# Reading a minibinder interface, side chain by side chain

The starting design is an 80-residue minibinder that rests its second and third helices against a tail assembly chaperone from Pseudomonadota.

Target: MFQIAGQSDQIKYPVKVQFTEESGKTATKTFTAHFPRLPQSEIDDLVSRAKPADSANPLGVDDRLTDDELARKILIGWDDVTDDQGQPVEFSPAMRDKLLDIHPVRPSVIAAWFEQITGGKRKN

Starting design: SELIKALEELKELFKKADDKVSKYRYFFTEYVIQQFERYGEKDEVSRGLAKRGVESVMSQDVSEDIRKVLEKIMKILESN

Backbone model:
């Protein structure tokens, strides 16, 4: 059964971040991203603008989104992000930009968003 | 390289399917290829993204030709 209206304007979705520790071992840390609940047409627009310049689509290079620009548009909030003392870090554009600059957070956020738009979410 | 060739093959299959979801999968496949080009084929982050993407698509209903390429990619990623 599908209900129209009453949906949140945000979608909470886990981001799994894999990185190499000092030991050389891989660790996975997870936070909950808030992604915008976008109309289908806006999802299509974002995806089309993220294509390489050399795609069959004749969009100019200047119309493309970089992965940094895409990540900043889709990451509009979070839960479960803490500083080095275990204190919650509140979302802000400045903190978003700092978090996304920690490799590999940016590609991890993009991967999670991509999972979300291709059917990674289901009603329970 | 074997991995990149398999990912390019997958990308072309999604392009041919030409439905909305396949266009999104094309984007992500292309993004994964770019990560390998930037950081190298042995980069653990890029390999993790590829594996996560393959597993996500394999859990869904896809054509047999796409499934075969996904399985090939997974075997390559797991052969380390």
């Amino acid at each position: 059964m599908f209900q129209i209206a009453g949906q949140s304007d945000q979608i909470k979705y886990p981001v799994k971040v894999q990185f190499t520790e000092e030991s050389g071992k891989t660790a996975t840390k997870t936070f909950t991203a808030h992604f915008p609940r976008l109309p289908q047409s806006e999802i299509d627009d974002l995806v089309s603008r993220a294509k390489p310049a050399d795609s069959a689509n004749p969009l100019g290079v200047d119309d493309r989104l970089t992965d940094d620009e895409l990540a900043r548009k889709i990451l509009i909030g979070w839960d479960d992000v803490t500083d080095d003392q275990g204190q919650p870090v509140e979302f802000s554009p400045a903190m978003r930009d700092k978090l996304l600059d920690i490799h590999p957070v940016r590609p991890s956020v993009i991967a999670a968003w991509f999972e979300q738009i291709t059917g990674g979410k289901r009603k329970n | 390289s074997e991995l990149i060739k398999a990912l390019e093959e997958l990308k072309e299959l999604f392009k041919k399917a030409d439905d909305k979801v396949s266009k999104y999968r094309y984007f992500f496949t292309e993004y994964v290829i770019q990560q390998f080009e930037r950081y190298g084929e042995k980069d653990e982050v890029s390999r993790g993204l590829a594996k996560r993407g393959v597993e996500s698509v394999m859990s869904q209903d896809v054509s047999e030709d796409i499934r075969k390429v996904l399985e090939k990619i997974m075997k390559i990623l797991e052969s380390n």

Helix 2 supplies most of the contacts. Its Tyr24, Phe27, Phe28 and Tyr31 cover a largely hydrophobic patch that includes the target's Val47, Ile110, Phe114 and Ile117, while its Lys20 pairs with target Asp44. From helix 3, Val45 and Leu49 meet target Pro104 and Pro107.

All structures and binding outcomes here come from a predictive model, not from measurement. Each mutant alters the binder and is compared with the current lead, initially the starting design.

## 1. Position 31

Problem: What does arginine in place of Tyr31 do?

Solution: Predicted affinity falls. Tyrosine packs against target Asp67 and Ile110, whereas arginine forms a salt bridge with Asp67 and leans on Phe114. In this setting, the charge pair apparently does not make up for the ring.

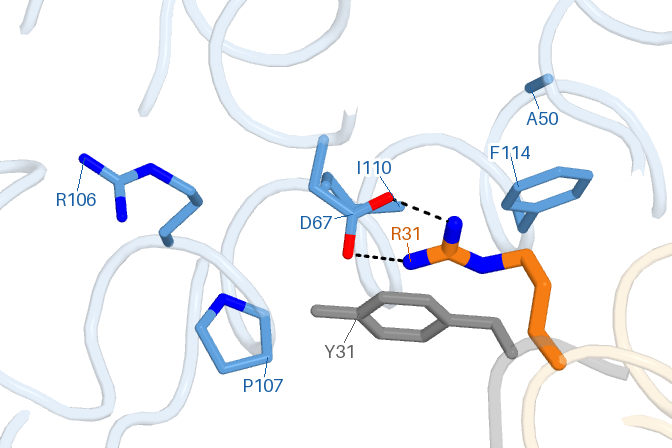
Arginine in place of Tyr31 near target Asp67, Ile110 and Phe114, with the old side chain gray, the new one orange and the target blue. These views use one predicted model apiece and draw its polar contacts as dashes; the text goes by what most predictions agree on, which may be fewer bonds.

## 2. Position 49

Problem: How does alanine in place of Leu49 fare?

Solution: This mutant is far less likely to bind, by the model, which cannot place it reliably. Leucine rests on target Pro107, and a lone methyl group is probably too short to preserve that contact.

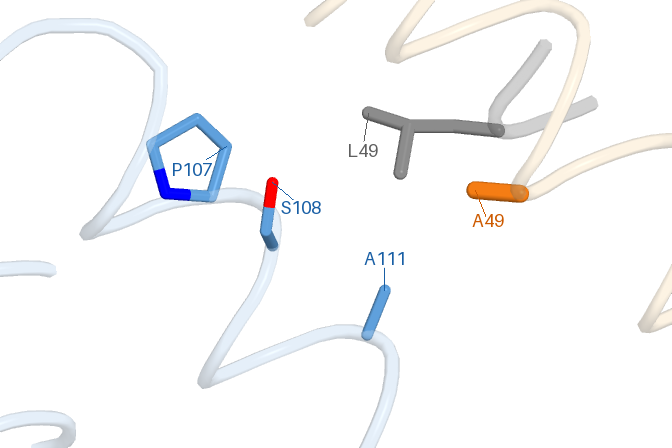
Alanine in place of Leu49, beside target Pro107 and Ala111.

## 3. Position 24

Problem: What happens with tryptophan in place of Tyr24?

Solution: It is predicted to diminish binding sharply, and no dependable pose emerges. Tyrosine hydrogen-bonds to target Gln40 and Asp44 while nestling against Ile43, Val47, Ile117 and Thr118. Tryptophan is bulkier and lacks the hydroxyl, so it may suit neither role.

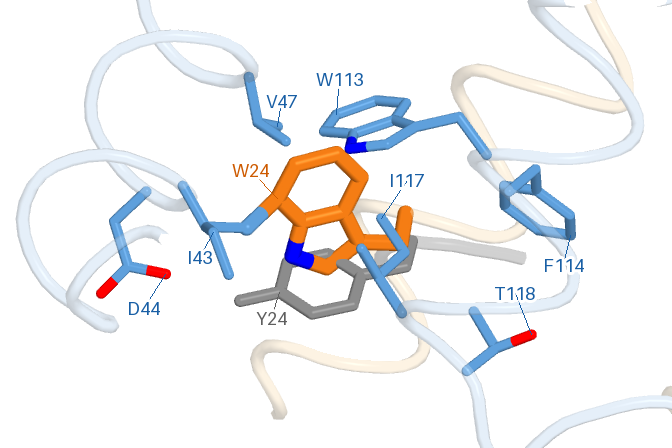
Tryptophan in place of Tyr24, among target Asp44, Val47 and Ile117.

## 4. Positions 25 and 39

Problem: What about asparagine in place of Arg25, with lysine in place of Tyr39?

Solution: The pair is expected to reduce affinity. Old and new side chains alike only graze target Thr118 and His103, respectively. Binder Arg52 gains a contact with target Ala112, but the contacts leave the decline unexplained.

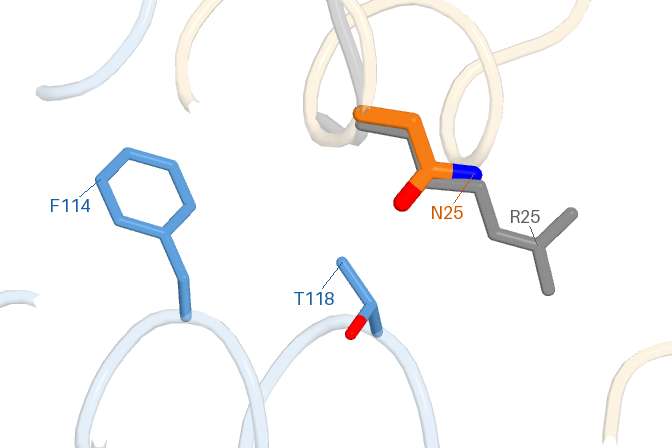
Asparagine in place of Arg25, near target Phe114 and Thr118.

## 5. Position 60

Problem: How does the loop respond to tyrosine in place of Gln60?

Solution: Predicted affinity holds steady. Glutamine hydrogen-bonds to the backbone of target Thr118; tyrosine adds backbone bonds to Gly119 and Gly120 and lies against Arg122. Extra contacts with this possibly flexible tail seem to count for little.

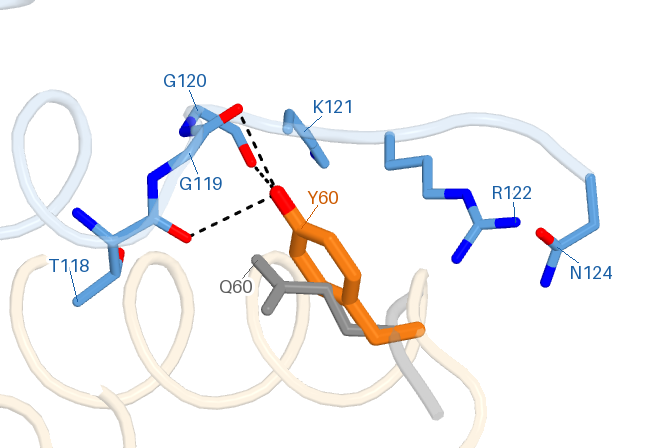
Tyrosine in place of Gln60, alongside target Thr118, Gly119, Gly120 and Arg122.

## 6. Position 31

Problem: What does tryptophan in place of Tyr31 do?

Solution: Predicted affinity rises sharply, making this mutant the current lead. Tryptophan keeps the contact with target Ile110, extends to Pro107 and Ala111, and hydrogen-bonds to Asp67. Its broad ring and NH donor seem well matched to a hydrophobic surface bordered by an acid.

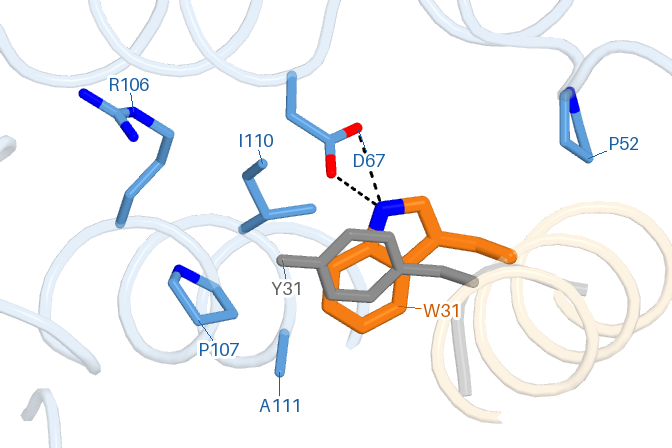
Tryptophan in place of Tyr31, with target Asp67, Pro107, Ile110 and Ala111.

## 7. Position 24

Problem: How does serine in place of Tyr24 fare?

Solution: The model finds it much less likely to bind. The hydrogen bonds to target Gln40 and Asp44 vanish, and serine merely brushes the hydrophobic pocket. A hydroxyl seems of little use without the ring that positions it.

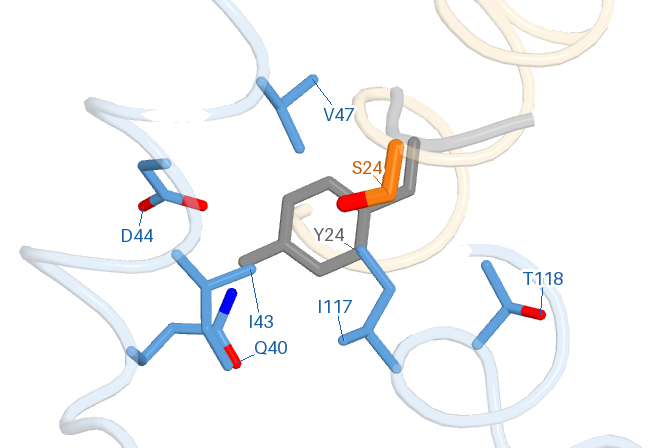
Serine in place of Tyr24, facing target Gln40, Asp44 and Val47.

## 8. Positions 24 and 56

Problem: What comes of methionine in place of Tyr24, plus lysine in place of Ser56?

Solution: Together they are predicted to diminish binding. Methionine retains target Val47, Ile117 and Thr118 but neither hydrogen bond, and binder Lys20 loses its salt bridge to target Asp44. Position 56 stays marginal. The lost polar contacts are a plausible cause, though neither substitution is tested alone.

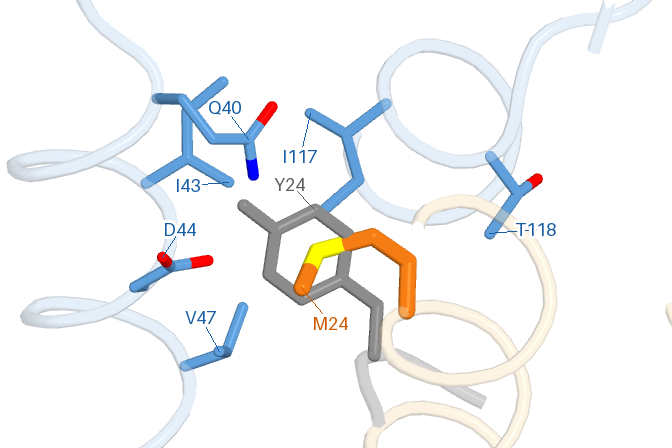
Methionine in place of Tyr24, with target Asp44, Val47, Ile117 and Thr118.

## 9. Position 28

Problem: What is the effect of proline in place of Phe28?

Solution: It is expected to reduce affinity greatly. Phenylalanine spans target Ala111 and Phe114, while proline reaches only Phe114. Lacking a backbone NH, proline may also strain helix 2.

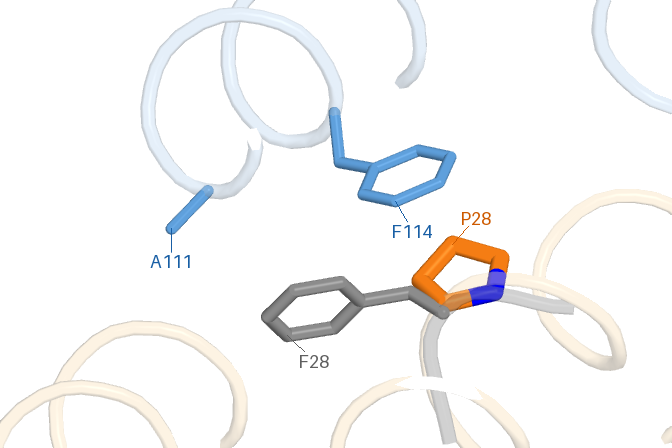
Proline in place of Phe28, opposite target Ala111 and Phe114.

## 10. Position 30

Problem: What about lysine in place of Glu30?

Solution: The mutant is about as likely to bind, by the model. Glutamate sits against target Pro52, whereas lysine just skims Lys51. Tolerance of a charge reversal suggests that this edge position contributes little.

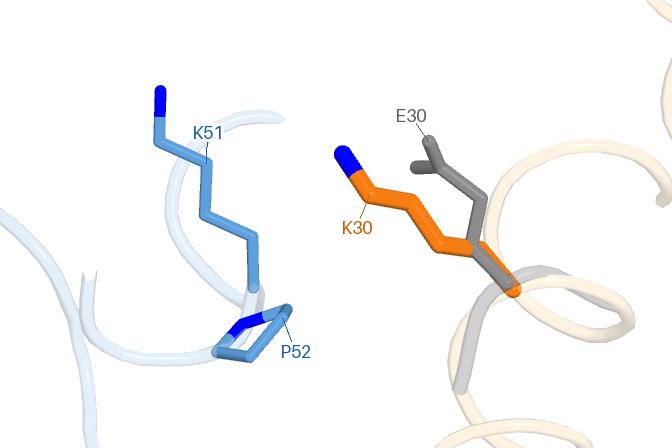
Lysine in place of Glu30, near target Lys51 and Pro52.

## 11. Positions 34 and 45

Problem: What happens with phenylalanine in place of Gln34 and tyrosine in place of Val45?

Solution: Predicted affinity falls steeply, and the binder's placement becomes uncertain. The original residues contact target Pro52 and Pro104, respectively. Either new ring could crowd the interface, but their effects cannot be separated.

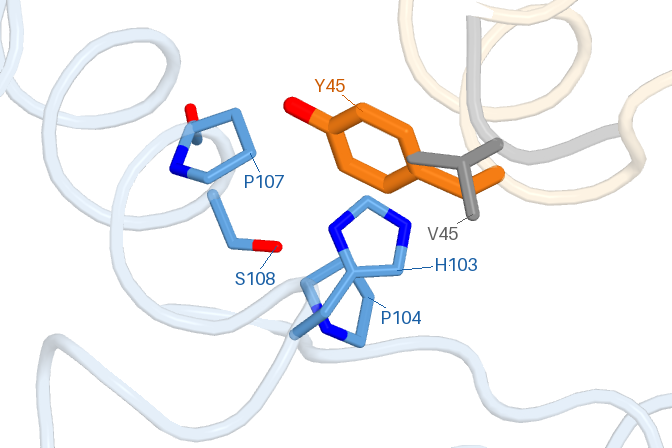
Tyrosine in place of Val45, by target His103 and Pro104.

## 12. Position 34

Problem: How does methionine in place of Gln34 fare?

Solution: Expected affinity is essentially unchanged. Both side chains are flexible, similar in length and in contact with target Pro52, so the amide appears dispensable.

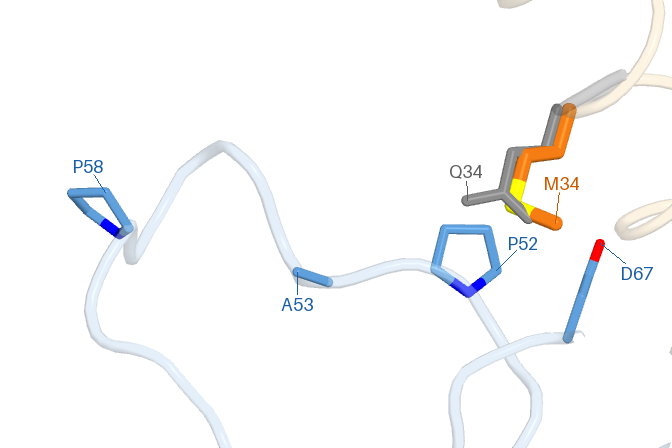
Methionine in place of Gln34, next to target Pro52.

## 13. Positions 28 and 55

Problem: What follows from leucine in place of Phe28, with aspartate in place of Glu55?

Solution: The combination is predicted to diminish binding severely. Leucine keeps target Phe114 but loses Ala111, as proline does. Neither acid at position 55 has a lasting target contact, which makes the missing ring the likelier, though unproven, cause.

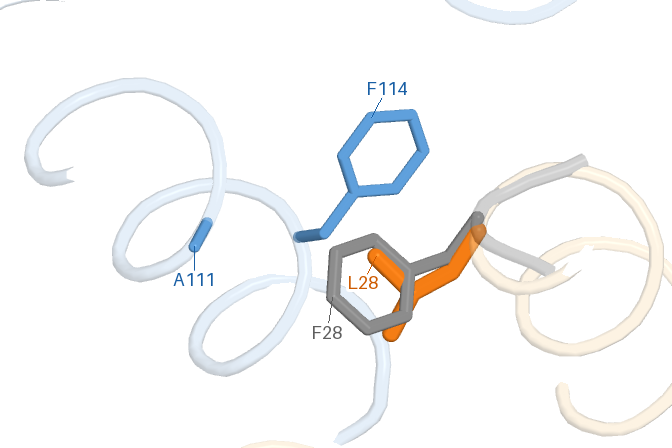
Leucine in place of Phe28, opposite target Ala111 and Phe114.

## 14. Positions 35 and 49

Problem: What about asparagine in place of Gln35, with isoleucine in place of Leu49?

Solution: Predicted affinity stays level. Isoleucine maintains the contact with target Pro107 and adds Ala111, consistent with a need for hydrophobic bulk here. Position 35 loses its faint touch on target Asp67, and binder Arg38 loses its salt bridge to that residue.

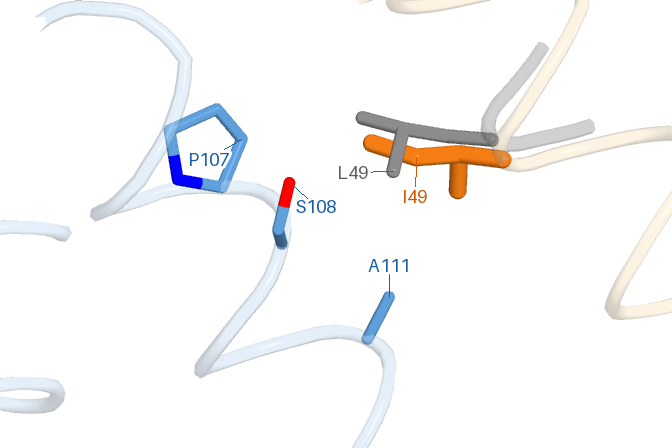
Isoleucine in place of Leu49, beside target Pro107 and Ala111.

## 15. Positions 20 and 27

Problem: What comes of arginine in place of Lys20 and isoleucine in place of Phe27?

Solution: The pair is expected to enhance affinity, and both enter the current lead. Arginine preserves the salt bridge to target Asp44 and packs against Gln40. Isoleucine keeps target Val47 and Lys51 and adds Phe114. Either could account for the gain, which comes despite binder Arg52 losing a salt bridge to target Glu115.

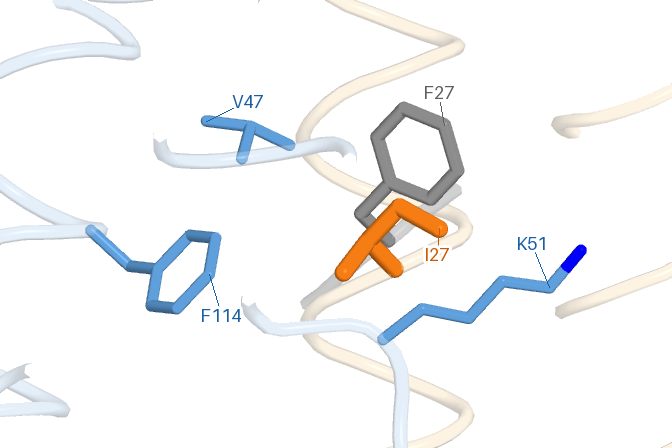
Isoleucine in place of Phe27, among target Val47, Lys51 and Phe114.

## 16. Position 38

Problem: What does isoleucine in place of Arg38 do?

Solution: The model rates it about equally likely to bind. Arginine's salt bridge to target Asp67 disappears, and isoleucine finds no stable partner. That charge pair therefore seems optional.

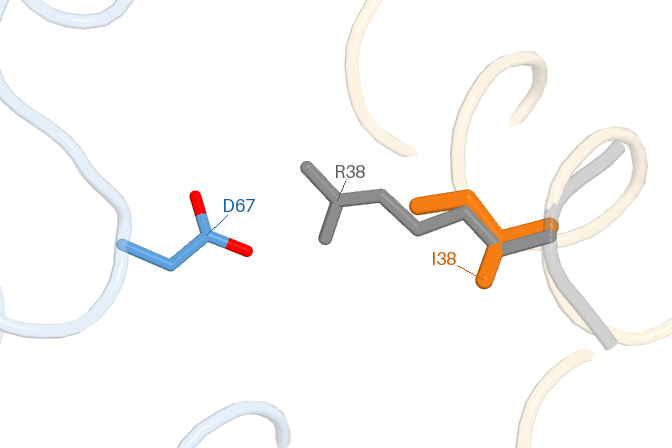
Isoleucine in place of Arg38, near target Asp67.

## 17. Position 31

Problem: How does arginine in place of Trp31 fare?

Solution: Predicted affinity hardly moves, so tryptophan stays. Arginine gives up target Pro107 and Ile110 for Pro52 and Phe114, a salt bridge with Asp67 and a hydrogen bond to the Ala50 backbone. Compared with the first mutant, it has extra contacts and different binder residues at 20 and 27, which may explain why it now holds its own.

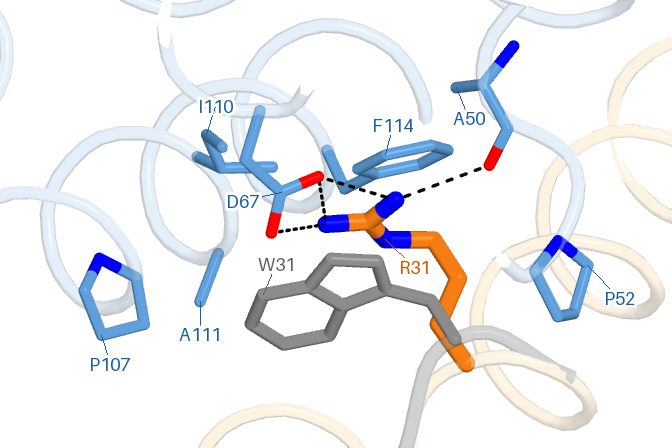
Arginine in place of Trp31, with target Ala50, Pro52, Asp67 and Phe114.

## 18. Position 27

Problem: What happens with alanine in place of Ile27?

Solution: Little change in binding is predicted. Alanine loses target Val47 and Lys51 but still meets Phe114, suggesting that bulk is not essential here.

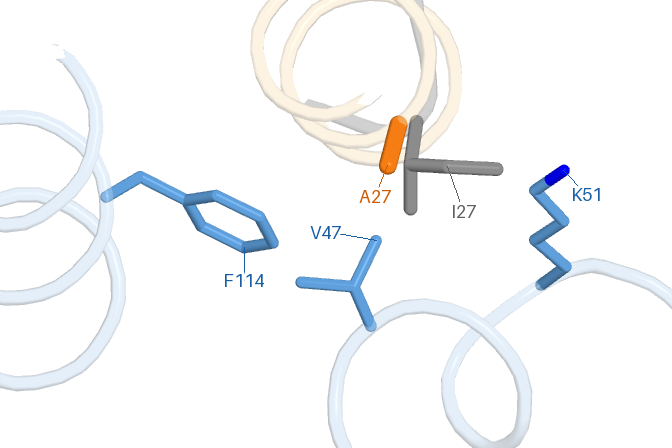
Alanine in place of Ile27, facing target Val47, Lys51 and Phe114.

## 19. Positions 24 and 30

Problem: What about asparagine in place of Tyr24, with tyrosine in place of Glu30?

Solution: This mutant is far less likely to bind, by the model. Asparagine makes only glancing contacts, the hydrogen bonds to target Gln40 and Asp44 are gone, and the binder shifts. Position 30 still meets target Pro52. Given the other results at 24, losing Tyr24 is the probable cause.

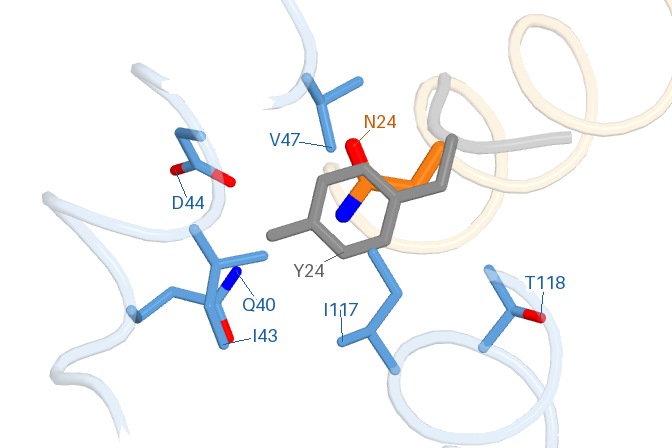
Asparagine in place of Tyr24, near target Gln40, Asp44 and Val47.

## What this target wants

The best design carries tryptophan in place of Tyr31, arginine in place of Lys20 and isoleucine in place of Phe27. Its modelled interface is confident, and its predicted affinity is far above that of the start.

Final design: SELIKALEELKELFKKADDRVSKYRYIFTEWVIQQFERYGEKDEVSRGLAKRGVESVMSQDVSEDIRKVLEKIMKILESN

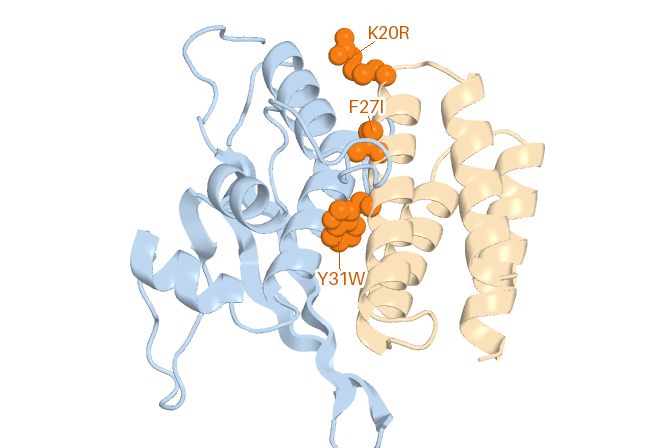
The final complex, with the target pale blue, the binder pale orange and the changed side chains as orange spheres.

The predictions favor tyrosine at binder position 24, combining hydrophobic packing with hydrogen bonds to target Gln40 and Asp44. They also favor phenylalanine at 28, across target Ala111 and Phe114, and leucine or isoleucine at 49, against target Pro107. Position 31 does well with a large side chain that donates a hydrogen bond to target Asp67: tryptophan, or arginine in the final setting.

Arginine at 20, paired with target Asp44, is favored together with isoleucine at 27, although alanine also serves at 27. Positions 30, 34, 38 and 60 each accept a substitution without predicted gain. The changes to avoid are replacing Tyr24, shrinking Phe28 or Leu49, and introducing rings at 34 and 45 together.